Q: The target is a DUF433 domain-containing protein from Leptolyngbya ectocarpi: MTLQQLQSQLLALSVDEKAQAINLLVASLSDRWPGIKKTSGVMGGDACVRQTRIPVWLLVSLRDQGATEAYLLEDYPDLTATDLANAWLYADTHVDEIAAAIQRQAAA
The starting design is an 88-residue minibinder: SRYEGLAEARRRAKTPRERRAVDHVQNRLVLPDEVMERAIEILRRDPPDAEEIARVIEELAPDDSQARADLRRYRRFLAELDAEEAAQ

Predicted structure:
Amino acid sequence: MTLQQLQSQLLALSVDEKAQAINLLVASLSDRWPGIKKTSGVMGGDACVRQTRIPVWLLVSLRDQGATEAYLLEDYPDLTATDLANAWLYADTHVDEIAAAIQRQAAA
Amino acid sequence: SRYEGLAEARRRAKTPRERRAVDHVQNRLVLPDEVMERAIEILRRDPPDAEEIARVIEELAPDDSQARADLRRYRRFLAELDAEEAAQ
Repeated sequence: MTLQQLQSQLLALSVDEKAQAINLLVASLSDRWPGIKKTSGVMGGDACVRQTRIPVWLLVSLRDQGATEAYLLEDYPDLTATDLANAWLYADTHVDEIAAAIQRQAAA
Repeated sequence: SRYEGLAEARRRAKTPRERRAVDHVQNRLVLPDEVMERAIEILRRDPPDAEEIARVIEELAPDDSQARADLRRYRRFLAELDAEEAAQ
């Protein structure tokens, strides 16, 4: 697949979707994932949103169980829509890490 | 460690209510480490007092917004368990 084949789809993205695509490309090139942080002593070092204790695996687990984004933002009022977008991007690019984190919680 | 404490609490759980409380603490709460340690200690008691966990969260993290959200969800969870048991 070439960039020419993707051009019309990329240009049709919403403002938020274009920002996500730019962030994905920058993160892929730099191996730095905005808005997601691993902090020693916080949730066992799991990837969390910003400086919160809210791990990406928790958000993924709840979404997989049927939680909508509106529901997540209501239940975790410290989060923003941008925080969720950053979490989903991280999860989509770290599938094995997130799956393992969910499995460790279930197996404990 | 917290994993060892949770595994012990799960092994000791004698009822569906007790097992679901362990699951909720393990998989839904994002408490500060000190508060989480206290919650796990409570879960390992015989019998565990799931209502005491709510009181401990309120006592130890009253100004922590994430813990307050956890507490609200946890109390709703306990009320749901109570309603299910009353309907049986």
Where do they meet?

A: A binder loop and helix 5 cover the target's loops around Arg53 and Asp75 to Asp78, while helices 1 and 2 reach target Leu62, Gln105 and Ala108. All structures and outcomes here are computed predictions, plausible but untested by experiment.

Q: Binder Leu31, in that loop, grazes target Arg53. Does Leu31Ala weaken or strengthen the association?

A: It is predicted to weaken it, leaving no reliable docking position. Leucine's bulk may support the loop's shape.

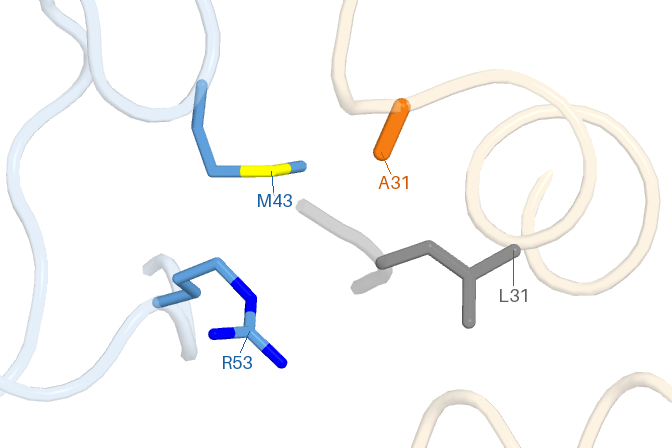
Leu31Ala, overlaid on the earlier design's pose, near target Met43 and Arg53, with the old side chain gray, the new orange and target residues blue. Throughout, dashed lines are the polar contacts of just the one model drawn; a bond that most other predictions lack is treated as absent in the text.

Q: Binder Ala21, in helix 2, has no lasting target contact. How does Ala21Val alter recognition?

A: Predicted recognition is essentially unchanged. Valine makes no lasting contact either, and the starting design remains the current lead.

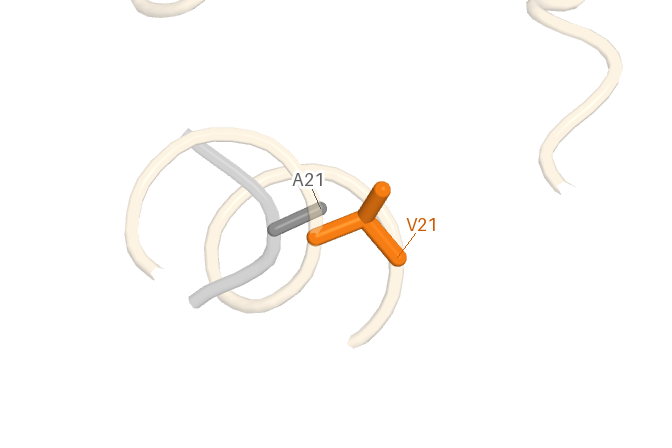
Ala21Val, with no target residue close enough to draw.

Q: Binder Gln26, in helix 2, rests against target Gln105 and hydrogen-bonds to its backbone. Is Gln26Arg better, worse or the same for binding?

A: Far better, by prediction, and it becomes the current lead. Arginine keeps the bond and lies against target Ala108, perhaps helped by its length. Binder Arg28 gains a hydrogen bond to target Tyr71, while binder Arg10 loses its bond to Ala108.

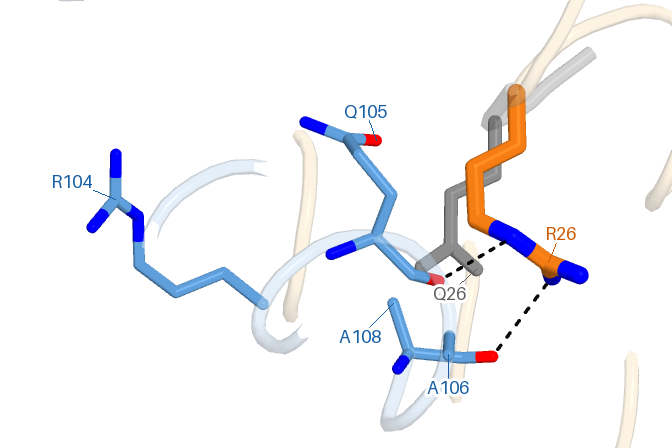
Gln26Arg beside target Gln105 and Ala108.

Q: Binder Gln66, in helix 5, sits against target Thr52 and Arg53, hydrogen-bonding to the latter's backbone. What does Gln66Met do to the interaction?

A: It greatly loosens the modelled interaction. Methionine adds contact with target Ile54 but loses the bond, a trade that seems costly in this design.

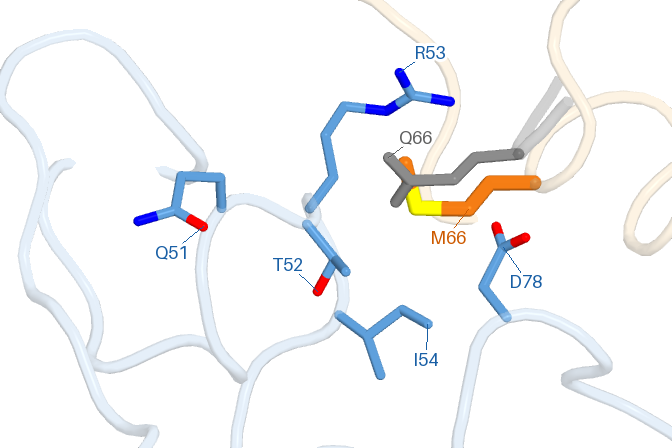
Gln66Met among target Thr52, Arg53 and Ile54.

Q: Also in helix 5, Ser65 brushes target Asp78, and Arg73 lies against target Asp75 and Tyr76, bonding to the Asp75 backbone. Do Ser65Lys, Gln66Tyr and Arg73Met together weaken or strengthen association?

A: They sharply weaken predicted association, with no dependable placement. Lost hydrogen bonds or crowding could be responsible, but no edit can be singled out.

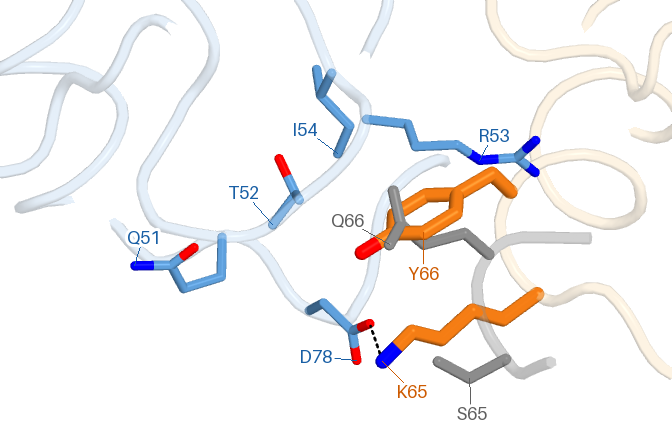
Gln66Tyr and Ser65Lys near target Thr52, Arg53 and Asp78.

Q: Binder Ala67, in helix 5, only skims target Arg53. How does Ala67Asp alter recognition?

A: Predicted recognition worsens greatly, and the binder's position becomes uncertain. Despite the opposite charge nearby, aspartate may fit poorly here or unsettle the helix.

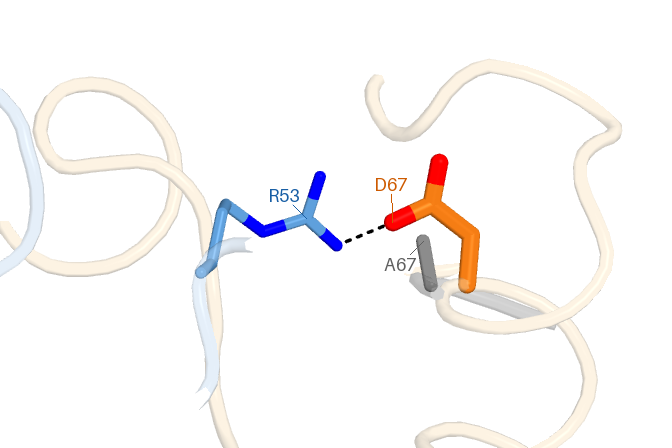
Ala67Asp near target Arg53.

Q: Binder Arg28, in helix 2, touches target Leu62, hydrogen-bonds to Tyr71 and Tyr76, and forms a salt bridge with Asp75. Binder Pro32 rests on target Arg53, and Asp33 grazes target Gly41. How does Arg28Gln with Pro32Ser and Asp33Glu compare with the current lead?

A: Its predicted binding is far worse. Gln28 keeps only its backbone's bond to Tyr76, Ser32 scarcely reaches Arg53, and Glu33 still grazes Gly41. Both the lost charge pair and the lost proline contact may matter.

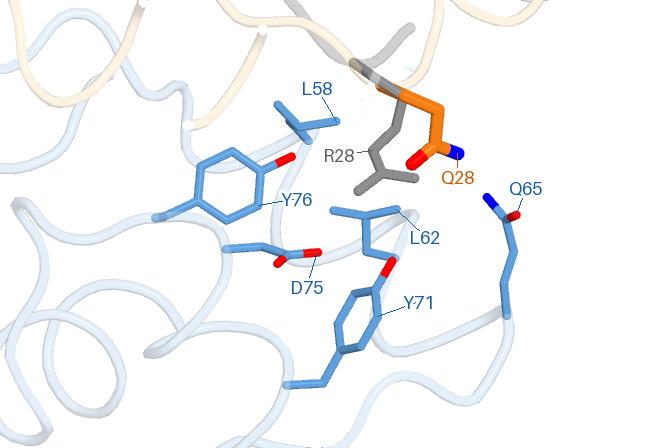
Arg28Gln near target Leu62, Tyr71, Asp75 and Tyr76.

Q: Binder Arg72, in helix 5, brushes target Glu74, Asp75 and Pro77. What does Arg72Lys do alongside Gln66Val and Arg73Asn?

A: The mutant loosens the predicted interaction. Val66 touches target Arg53 and Ile54 without the hydrogen bond, Lys72 loses contact, and Asn73 hardly reaches target Tyr71 and Asp75. Binder Val30 shifts to target Pro55, and binder Asp70 bonds to target Tyr76, but Ala69 leaves Pro77. The shorter side chains may seat the helix differently.

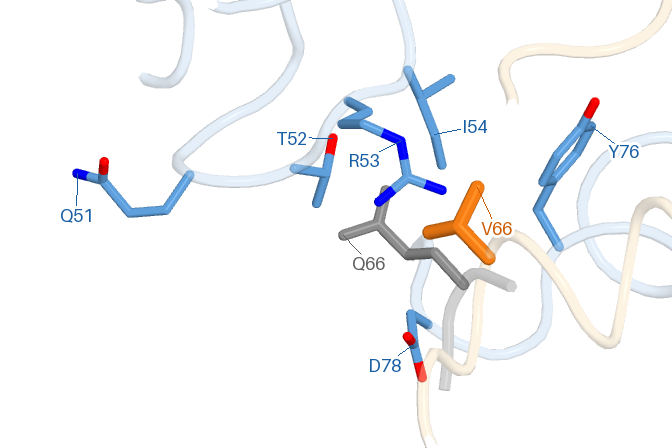
Gln66Val near target Arg53 and Ile54.

Q: Binder Glu4, in helix 1, and His24, in helix 2, make no lasting target contact. Do Glu4Ala and His24Phe, combined with Gln66Met, weaken or strengthen association?

A: They strengthen predicted association, and all three enter the current lead. Met66 lies against target Thr52 and Arg53, its backbone bonding to Asp78. Binder Arg28 adds a hydrogen bond to target Tyr76, and binder Arg73 a salt bridge to target Asp75. Ala4 and Phe24 stay off the target. Since Gln66Met alone fared badly, one or both may help indirectly.

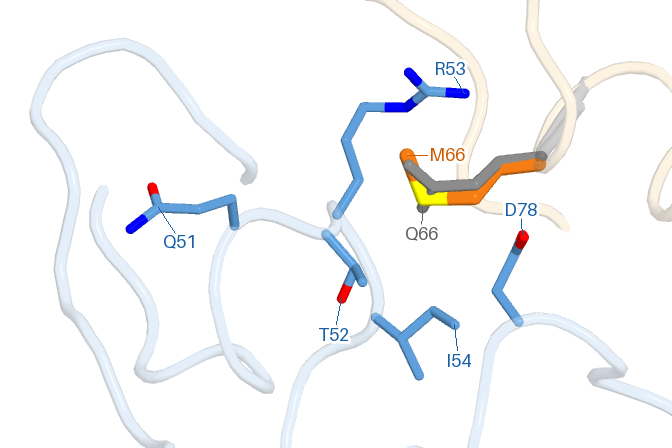
Gln66Met near target Thr52, Arg53 and Asp78.

Q: Binder Arg20, in helix 2, has no steady partner on the target. How does Arg20Leu alter recognition?

A: Computed recognition becomes much worse, with no trustworthy docking. Target contacts do not explain this.

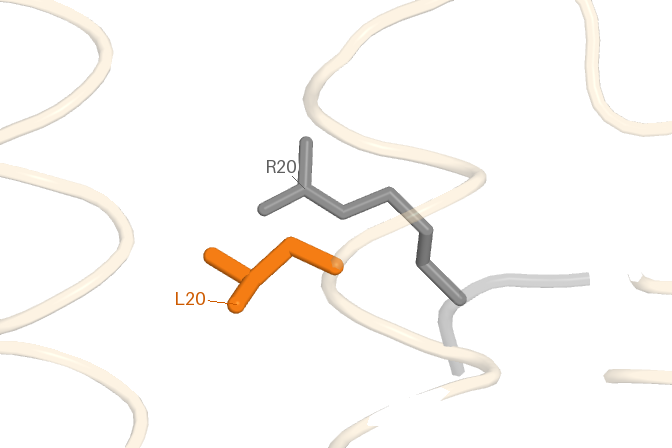
Arg20Leu, with no target residue near enough to show.

Q: Binder Leu60, in helix 4, also lacks a steady partner. Is Leu60Tyr better, worse or the same?

A: Better in predicted binding, and it joins the current lead. Tyrosine stays off the target, and binder Arg73 loses its salt bridge to target Asp75, so contacts do not account for the gain. Packing within the binder might.

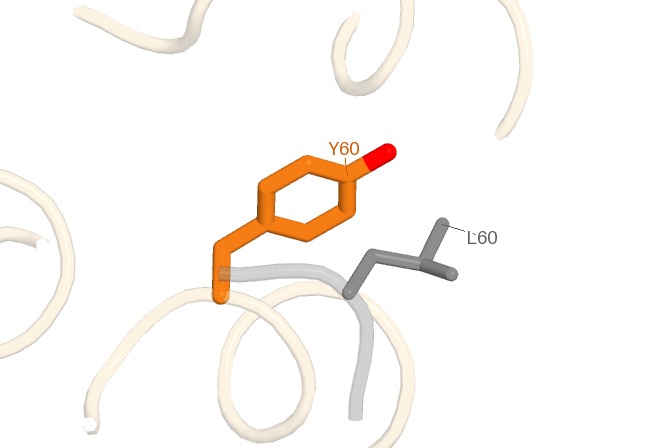
Leu60Tyr, with no target residue within drawing range.

Q: Binder Arg28 now touches target Leu62, pairs with Asp75 and bonds to Tyr76 through both side chain and backbone. What does Arg28Gln do alone?

A: It greatly loosens the modelled interaction. Glutamine retains Leu62 and the backbone bond but loses the salt bridge and side-chain bond, suggesting that arginine's reach and charge matter.

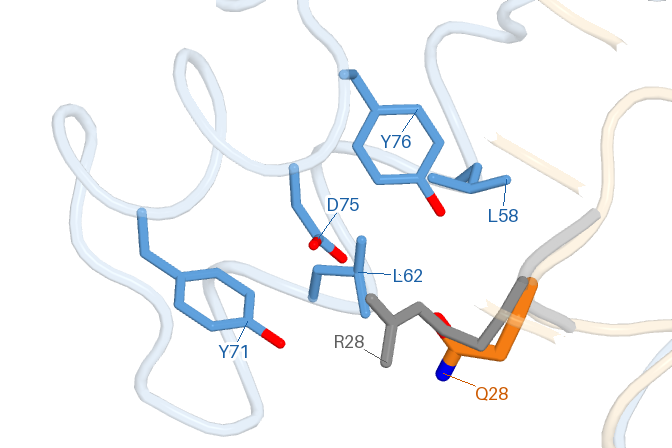
Arg28Gln beside target Leu62, Asp75 and Tyr76.

Q: Binder Asn27, in helix 2, lightly touches target Leu58 and Gln105. Does Asn27Gln weaken or strengthen association?

A: Neither, by prediction, so it is not kept. The longer amide bonds to the Gln105 backbone, but that brings no evident benefit.

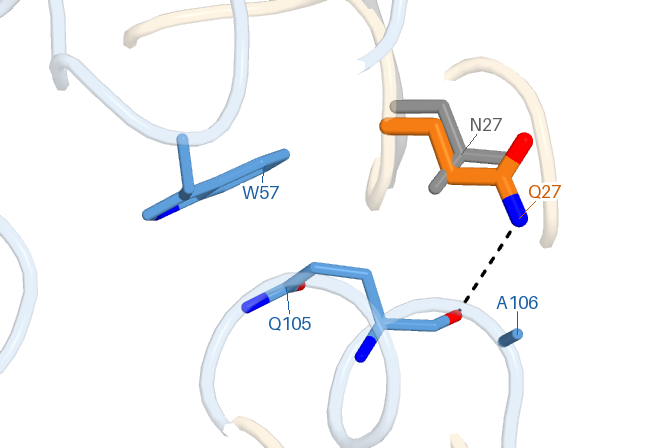
Asn27Gln near target Trp57 and Gln105.

Q: Back at binder Arg28, beside target Leu62, Asp75 and Tyr76, how does Arg28Leu alter recognition?

A: Predicted recognition worsens sharply, without a reliable binding position. Leucine might suit Leu62, but like glutamine it offers Asp75 no positive charge.

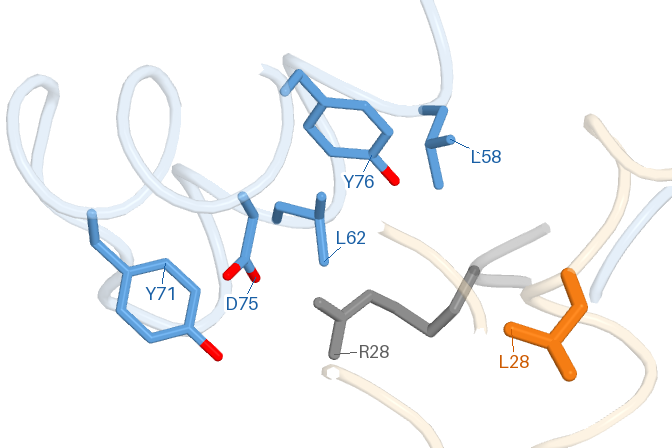
Arg28Leu near target Leu62, Asp75 and Tyr76.

Q: Binder Arg26 rests on target Gln105. Binder Asp64, in a loop, forms a salt bridge with target Arg53, as does helix 5's Arg76 with target Asp75. How does Arg26Lys with Asp64Glu and Arg76Ala compare?

A: Worse, as modelled. Lys26 touches and hydrogen-bonds to target Gln105 and Ala108, and binder Tyr3 and Asp33 gain contacts with target Arg104 and Met43, respectively. However, both salt bridges vanish, along with a bond from binder Arg28 to target Tyr76. Those losses may outweigh the gains.

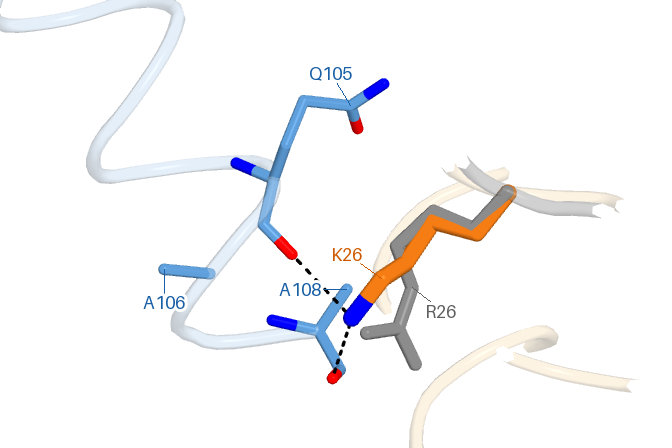
Arg26Lys beside target Gln105 and Ala108.

Q: Binder Ala67 skims target Arg53, while binder Arg73 and Arg76 engage target Asp75. What do Ala67Gln, Arg73Asn and Arg76Gln do together?

A: They greatly loosen the predicted interaction, leaving the placement uncertain. Removing positive charge near Asp75 is a plausible cause, though enlarging position 67 could also contribute.

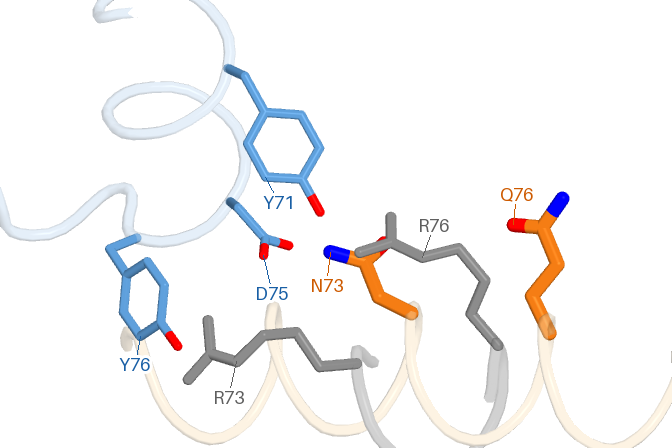
Arg73Asn and Arg76Gln, overlaid on the earlier design's pose, near target Tyr71, Asp75 and Tyr76.

Q: Binder Leu31 brushes target Met43 and Arg53, helix 3's Asp33 brushes Gly41 and Met43, and Arg73 holds target Asp75 and Tyr76. Do Leu31Ile, Asp33Glu and Arg73Gly weaken or strengthen association?

A: They severely weaken computed association, and no convincing complex emerges. Glycine removes arginine's side chain and may destabilise helix 5, but its share cannot be separated.

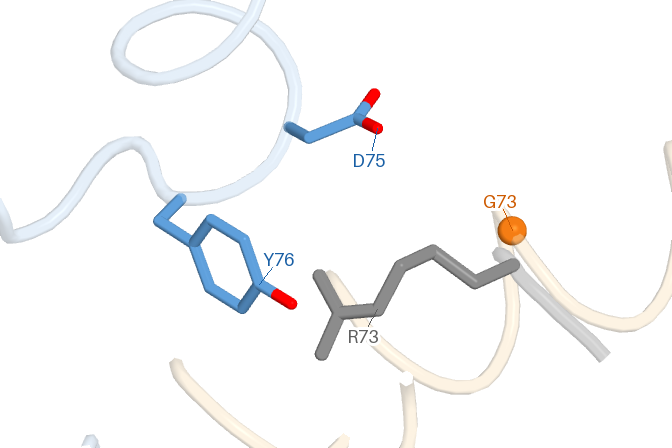
Arg73Gly near target Asp75 and Tyr76.

Q: Binder Ala7, in helix 1, sits against target Ala108. How does Ala7Glu alter recognition?

A: Predicted recognition is about the same, and the current lead stands. Glutamate keeps the contact, perhaps because the target's chain end leaves room.

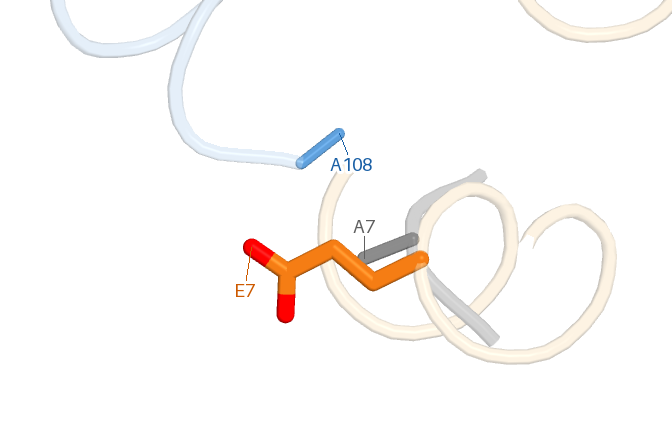
Ala7Glu beside target Ala108.

Q: Binder Arg2, in helix 1, lies against target Met43, Arg26 against Gln105, and Ala67 just reaches Arg53. Is Arg2Tyr with Arg26Gln and Ala67Phe better, worse or the same?

A: Far worse in predicted binding, with no dependable docking. It reverses the helpful edit at 26 and puts bulk at 67, so either could contribute, as could losing Arg2.

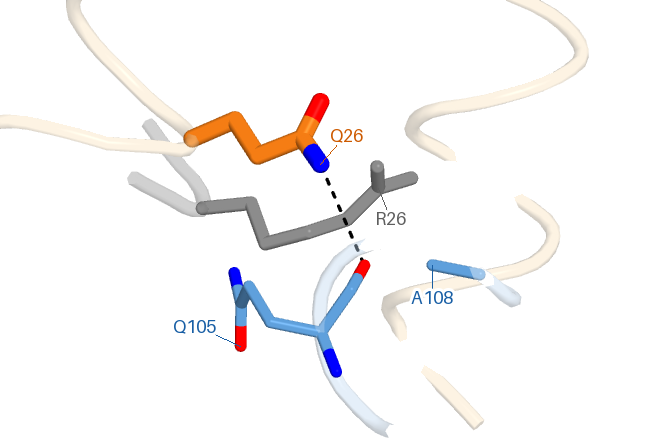
Arg26Gln near target Gln105 and Ala108.

Q: Which design is best overall?

A: The one carrying Glu4Ala, His24Phe, Gln26Arg, Leu60Tyr and Gln66Met. It is predicted to bind far better than the start, with a confidently modelled interface: SRYAGLAEARRRAKTPRERRAVDFVRNRLVLPDEVMERAIEILRRDPPDAEEIARVIEEYAPDDSMARADLRRYRRFLAELDAEEAAQ

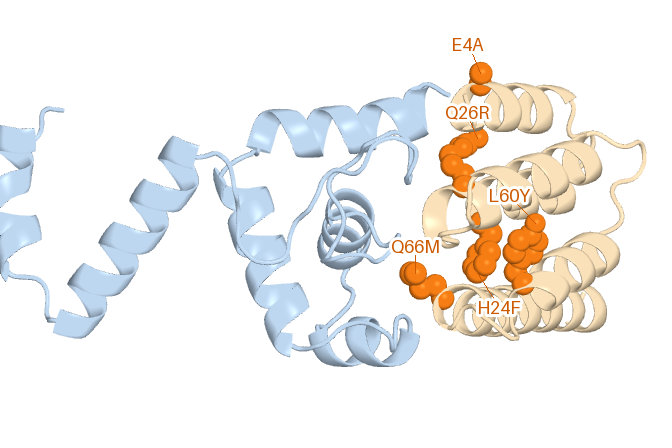
The final complex, with the target pale blue, the binder pale orange and side chains differing from the start as orange spheres.

Q: What does this target want from a binder?

A: The predictions favor arginines around target Asp75 and Tyr76. Binder Arg28 has the clearest support, since a neutral amide and a hydrophobic replacement both fare far worse. Arg73 and Arg76 also engage this patch, though they were changed only in combinations. Near target Gln105, arginine at 26 is favored over glutamine.

Around target Arg53, the favored design offers nonpolar contact from binder Val30 and Pro32, a backbone bond from Val30 and a negative charge from Asp64. Methionine at 66 covers target Thr52 to Ile54, but is favored only alongside Ala4 and Phe24. Binder Ser65 bonds to target Asp78, and Ala69 rests on Pro77.

The predictions argue against removing the charges near Asp75, shrinking binder Leu31, replacing Arg20 with leucine, or putting aspartate at 67, where every mutant with a larger residue fares poorly. They also favor tyrosine at 60, so positions away from the target deserve attention too.